# Antibody Fv variants against a phage tail fibre assembly protein

The target is a phage tail fibre assembly protein from Enterobacterales.

Target sequence: MNKIYFSQDPVGFYIEGVSAVPSNAIEVSADIYNEFAGVAWPDGKVLGADDSGYPTWIDAPPPSHDELIAQAEAEKQRLIDETNVWINGQQWPSKLALGRLSEDEKAQFNEWLDYLDAVSAVDTSTAPDIEWPTPPEQPAS

Starting Fv, numbered sequentially along each chain: VH: QVQLQESGPGLVKPSQTLSLTCSFSGFSLSEFGMGVGWIRQPSGKGLEWLAHIWWDGDTNYNPSLKSRLTISKDTSKNQVSLKITSVTAADTAVYFCARTRFLFSKLDSWGQGTLVTVSS VL: DIQMTQSTSSLSASVGDRVTITCRASQSVSRRLNWYQQKPGKAVKLLIYWAKKLGSGVPSRFSGSGSGTDYTLTISSLQQEDFATYFCQQDYSYPYTFGQGTKLEIK

Backbone model:
Amino acid sequence: MNKIYFSQDPVGFYIEGVSAVPSNAIEVSADIYNEFAGVAWPDGKVLGADDSGYPTWIDAPPPSHDELIAQAEAEKQRLIDETNVWINGQQWPSKLALGRLSEDEKAQFNEWLDYLDAVSAVDTSTAPDIEWPTPPEQPAS
Amino acid sequence: QVQLQESGPGLVKPSQTLSLTCSFSGFSLSEFGMGVGWIRQPSGKGLEWLAHIWWDGDTNYNPSLKSRLTISKDTSKNQVSLKITSVTAADTAVYFCARTRFLFSKLDSWGQGTLVTVSS
Amino acid sequence: DIQMTQSTSSLSASVGDRVTITCRASQSVSRRLNWYQQKPGKAVKLLIYWAKKLGSGVPSRFSGSGSGTDYTLTISSLQQEDFATYFCQQDYSYPYTFGQGTKLEIK
């Protein structure tokens, strides 16, 4: 069995004869290797090194700005999709076309369309500092 | 006005199936966006969400209990039922049903709760 | 599962006080955060949904705020009927988990 090494920089496991072993790497047992390799990483953790240079789980780095923008775009799309399902579930577009909307329903439809426009206009490049629009009131019953 | 009331056995033996019924008024599960959920609270402890059933028949379950839970509805009777199989003492709790609504899955009207004790 | 943590399990306060109760989520819940009030022998009451929207019939002395992982419930001038246990809940993803509760007691 080839010797197994762990390096804290570049972080990872290196197998003798398979890859170049960094000069700062330490030999680790197969038991240590198997504890970390091929297993699911704990939530919020990444592979790192302890104070002795041995492998351990450390906290994941915070999300990048691009990752924060992507998260904001996903939330924006979720709000748009949910609002369209709500509007169509009320059948407001069809009722308007047939002249069957009450004045109260027309007002509600306009409020929800204004909300949809506001969400669509959100600038996600300012993530995570985004002011999401407040949705209209749902009817009490 | 919206009202919900839970009913079921007060005492259930371990390994049996617990069956609960939520009877409600002031709304219907034929109405778009309406749903009913079940929540439980063991004595002196916090609240645990169990399941929801929606107007269109969609269901959602707490994954930790999914294999033991079944939620169903009878829209014409304004009733929702919850079954929990293979009960243990850990299932002793006050059980609540509550109305939920699509878009915001808040629990905006709750029943008073019913105590179920699992004991030999 | 998203863990909801209310760091204070019990608070003592007097009528007229301003009270703030906090709730932290283990990940962002994108303002999909609800607050409930529970009193012994009474049905649980929705106070706040969508982090800051007032539930039906809820007095204006109740307010909510927060975003991402950190949320607060504020009672601006505590009344005798406000002594209860308060729970936060996220409705961002299943299972819709609750905080462990904060009991508000008479000082």

All structures and binding outcomes here come from computation, not experiment.

## Round 1: light Arg31 to Gln

Replacing light Arg31 with Gln scores above the starting design, and the variant becomes the reference. Arginine only grazes target Trp132, whereas glutamine rests against it and hydrogen-bonds to its backbone. Nearby, light Trp50 gains a hydrogen bond to the target's Pro133 backbone, and light Lys52 trades target Thr134 for a salt bridge with Glu131. A smaller, uncharged side chain may let this target loop settle more snugly.

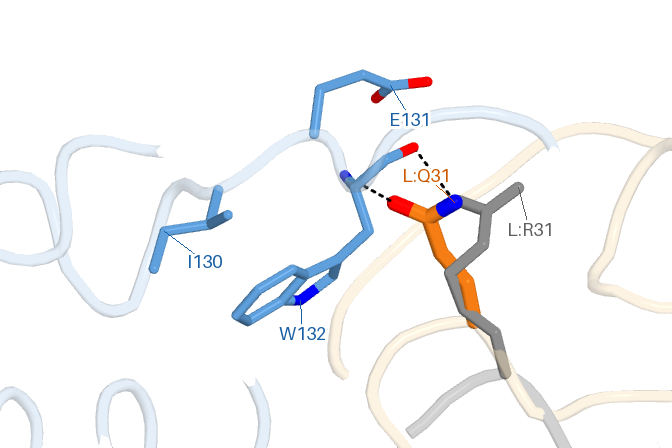
Light Arg31 (gray) to Gln (orange), with target Ile130, Glu131 and Trp132 in blue. In every panel, a dashed line is a polar contact in that particular model; the discussion ignores those that don't recur across predictions.

## Round 2: heavy Phe32 to Ile

Heavy Phe32 to Ile scores far below the reference and is dropped. The phenyl ring lies across Val85, Trp86 and Gly89 of a target helix; with isoleucine, the complex cannot be modelled reliably. The branched side chain probably cannot cover this patch as a flat ring does.

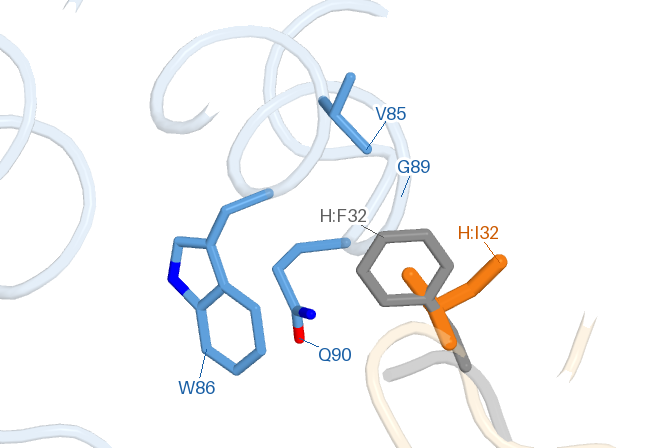
Heavy Phe32 to Ile, with target Val85, Trp86 and Gly89.

## Round 3: heavy Leu103 to Pro

With heavy Leu103 to Pro, the design scores about level with the reference, so leucine stays. Contacts with target Glu82 and Trp112 give way to packing against Trp86, while heavy Phe104 picks up target Gln138. The gains and losses appear to cancel.

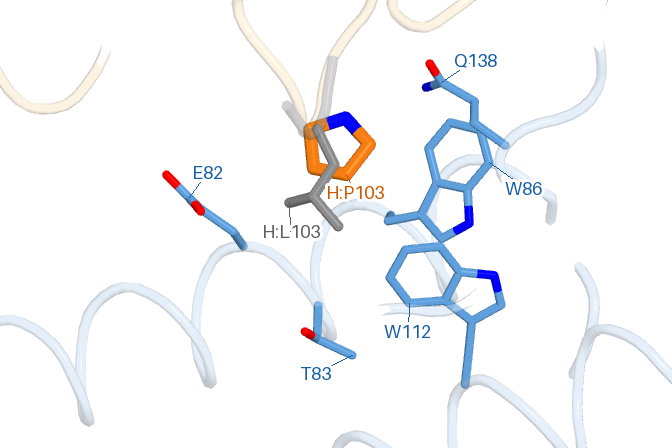
Heavy Leu103 to Pro, with target Glu82, Trp86 and Trp112.

## Round 4: light Tyr49 to Glu

The framework replacement light Tyr49 to Glu scores above the reference and is kept. Tyrosine only brushes target Glu137, and glutamate has no lasting target partner, so the benefit is probably indirect. Light Lys53 exchanges packing against target Thr134 and Pro135 for a hydrogen bond to the Pro136 backbone. Heavy Leu103 and Phe104 gain contact with target Trp86 and Leu79, respectively.

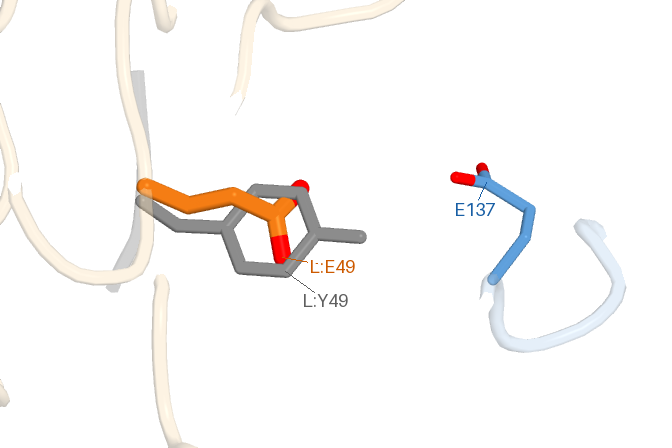
Light Tyr49 to Glu, with target Glu137.

## Round 5: heavy Phe104 to Leu and light Ser30 to Met

Together, heavy Phe104 to Leu and light Ser30 to Met score on a par with the reference, and neither is adopted. Leucine keeps the ring's contact with target Pro135 but loses Leu79. Methionine adds target Gln71 to serine's partners, Glu75 and Trp132. Both replacements may be neutral, or one may offset the other.

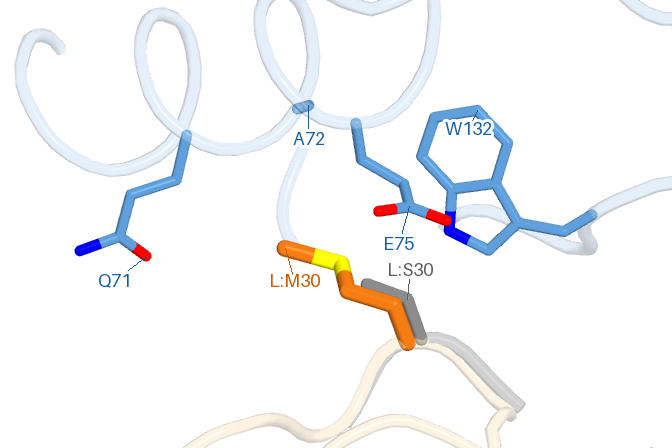
Light Ser30 to Met, with target Gln71, Glu75 and Trp132.

## Round 6: light Arg32 to Gly

When light Arg32 becomes Gly, the design scores far below the reference, which stands. Arginine forms salt bridges with target Glu75 and Glu82 and lies against Arg78 despite their like charges. Glycine yields no dependable binding geometry, suggesting that these bridges anchor the light chain on the helix.

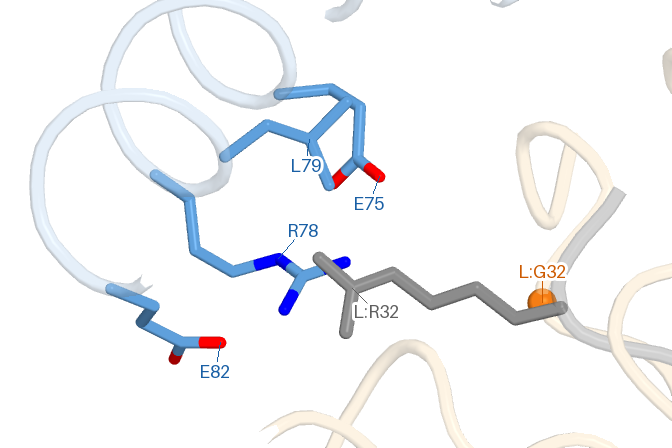
Light Arg32 to Gly, with target Glu75, Arg78 and Glu82.

## Round 7: light Arg32 to Tyr

Light Arg32 to Tyr also scores far below the reference and is discarded. The Fv again cannot be placed with confidence. Tyrosine offers bulk and a hydroxyl but no positive charge for target Glu75 and Glu82, so size alone seems insufficient.

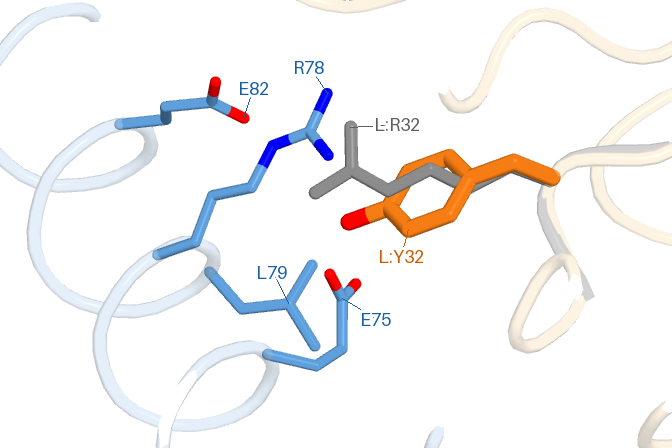
Light Arg32 to Tyr, laid onto the reference pose, with target Glu75, Arg78 and Glu82.

## Round 8: light Lys52 to Thr and light Tyr92 to Glu

A variant combining light Lys52 to Thr and light Tyr92 to Glu scores far below the reference and is set aside. Its position on the target is uncertain. In the reference, Lys52 pairs with target Glu131, and the Tyr92 backbone hydrogen-bonds to target Arg78. Threonine cannot form that salt bridge, and glutamate may disturb CDR-L3, but their effects cannot be separated.

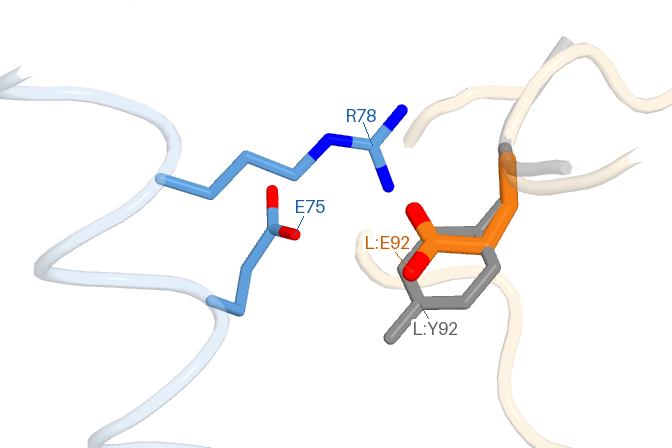
Light Tyr92 to Glu, laid onto the reference pose, with target Glu75 and Arg78.

## Round 9: heavy Leu103 to Pro and light Asp91 to Ser

Heavy Leu103 to Pro with light Asp91 to Ser scores above the reference, and both carry forward. Leucine here touches target Glu82, Thr83, Trp86 and Trp112, of which proline retains only Glu82. Aspartate has marginal contact with target Arg78, serine has none that persists, and heavy Lys106 loses its hydrogen bond to target Gln138.

These contacts do not explain the gain. Proline alone is neutral in round 3, which hints at a role for serine, but the backgrounds differ and neither replacement can take sole credit.

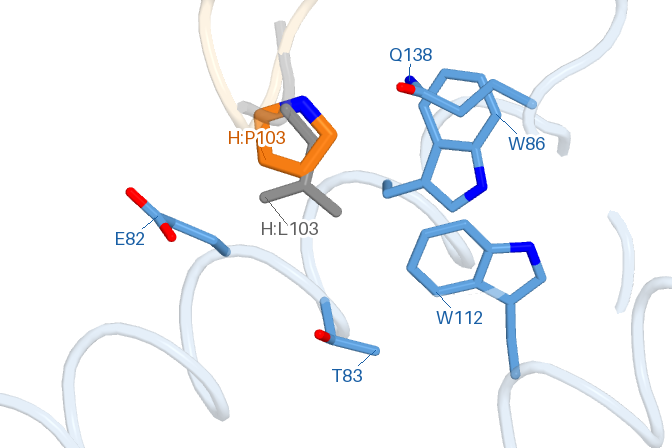
Heavy Leu103 to Pro, with target Glu82, Thr83, Trp86 and Trp112.

## Round 10: light Gln31 to Met

Light Gln31 to Met scores about the same as the reference, and glutamine remains. Methionine still rests against target Trp132 but gives up the backbone hydrogen bond and the contact with Glu131. Light Asp1 also gains a backbone hydrogen bond to target Asp43, bringing like charges close. Uncharged packing may matter more at light position 31 than glutamine's hydrogen bond.

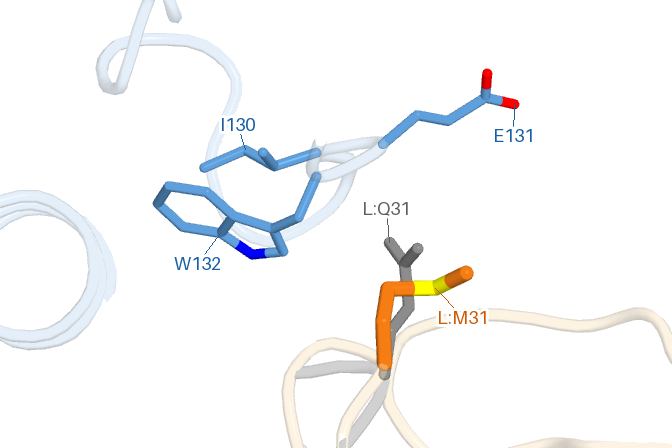
Light Gln31 to Met, with target Ile130, Glu131 and Trp132.

## Round 11: heavy Arg99 to Gln and light Arg32 to His

Pairing heavy Arg99 to Gln with light Arg32 to His scores below the reference, so both arginines stay. Glutamine loses the hydrogen bond to the target's Ala140 backbone. Histidine hydrogen-bonds to target Glu75, in place of salt bridges to Glu75 and Glu82. New contacts elsewhere, including heavy Phe104 against target Tyr115, do not make up the difference. Lost charge pairing would fit rounds 6 and 7, although either replacement may contribute.

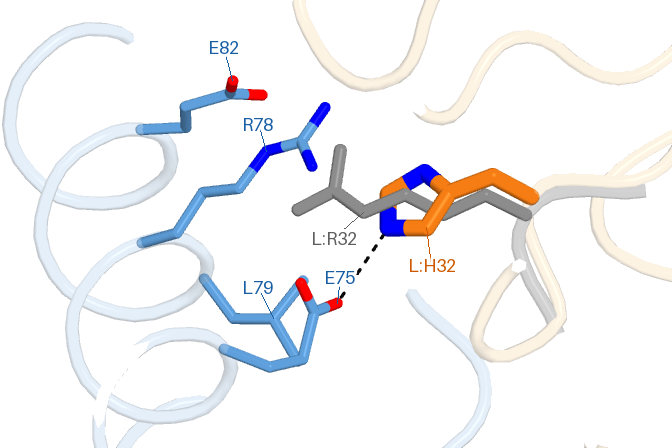
Light Arg32 to His, with target Glu75, Arg78 and Glu82.

## Round 12: light Ser30 to Asn

Changing light Ser30 to Asn scores below the reference, and serine is retained. Both side chains sit against target Glu75, so the contacts leave the decline unexplained.

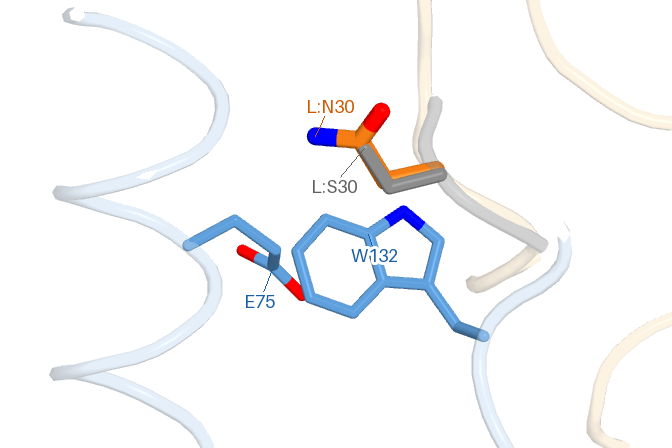
Light Ser30 to Asn, with target Glu75 and Trp132.

## Round 13: heavy Pro103 to Tyr and light Gln31 to Leu

With heavy Pro103 to Tyr and light Gln31 to Leu, the design scores far below the reference and is rejected. Tyrosine reaches beyond target Glu82 to Trp86, Trp112, Pro135 and Gln138, and hydrogen-bonds to Thr83. However, heavy Phe102 loses target Glu82 and its backbone hydrogen bond to Gln138, and heavy Phe104 loses target Trp112. Leucine keeps only the packing against target Trp132, like the tolerated methionine. The bulky tyrosine may therefore be displacing its neighbours, though it is not tested alone.

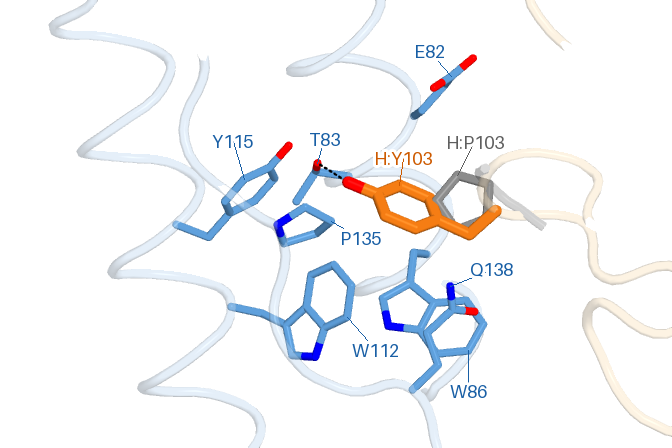
Heavy Pro103 to Tyr, with target Glu82, Thr83, Trp86, Trp112, Pro135 and Gln138.

## Round 14: heavy Arg101 to Trp

Heavy Arg101 to Trp scores roughly even with the reference and is not taken up. A hydrogen bond to the target's Pro139 backbone gives way to ring packing against Trp86, Gln138 and Pro139, apparently a fair exchange. Heavy Arg99 shifts its hydrogen bond from target Ala140 to Ser141.

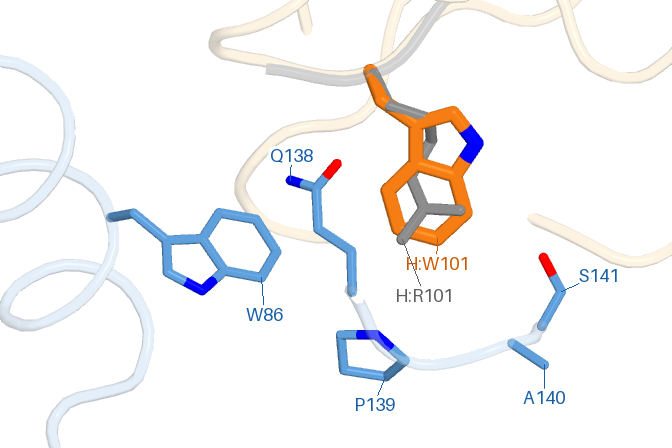
Heavy Arg101 to Trp, with target Trp86, Gln138 and Pro139.

## Final design and target preferences

The best design, from round 9, carries light Arg31 to Gln, Tyr49 to Glu and Asp91 to Ser, plus heavy Leu103 to Pro. It scores far above the start, with a confidently predicted interface.

Final sequence: VH: QVQLQESGPGLVKPSQTLSLTCSFSGFSLSEFGMGVGWIRQPSGKGLEWLAHIWWDGDTNYNPSLKSRLTISKDTSKNQVSLKITSVTAADTAVYFCARTRFPFSKLDSWGQGTLVTVSS VL: DIQMTQSTSSLSASVGDRVTITCRASQSVSQRLNWYQQKPGKAVKLLIEWAKKLGSGVPSRFSGSGSGTDYTLTISSLQQEDFATYFCQQSYSYPYTFGQGTKLEIK

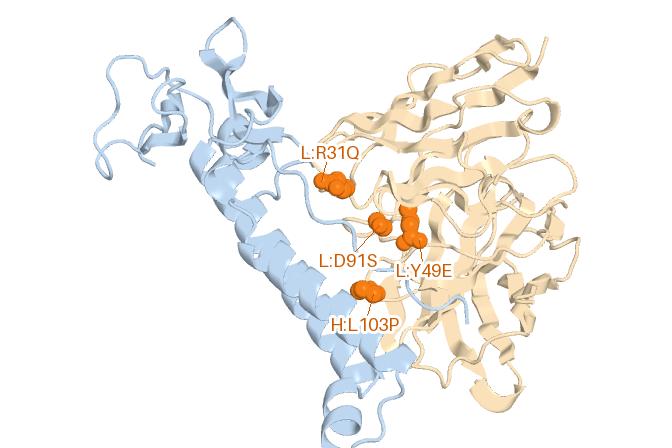
The final complex, with the target pale blue, the Fv pale orange and side chains that differ from the start as orange spheres.

The predictions most clearly favor arginine at light 32, bridging target Glu75 and Glu82, and an aromatic ring at heavy 32, covering target Val85, Trp86 and Gly89. Beside target Trp132, light 31 does better with glutamine or methionine than with arginine. Glutamate is preferred to tyrosine at light 49, and heavy Pro103 with light Ser91 is favored as a pair.

Heavy Phe102 and Phe104 and light Trp50 supply further modelled packing, while heavy 101 accepts arginine or tryptophan. Light Lys52, light Tyr92 and heavy Arg99 are safest retained, though the evidence comes only from paired replacements. The predictions argue against removing the charge at light 32, isoleucine at heavy 32, asparagine at light 30 and, less certainly, a large ring at heavy 103, where added contacts accompany losses on either side.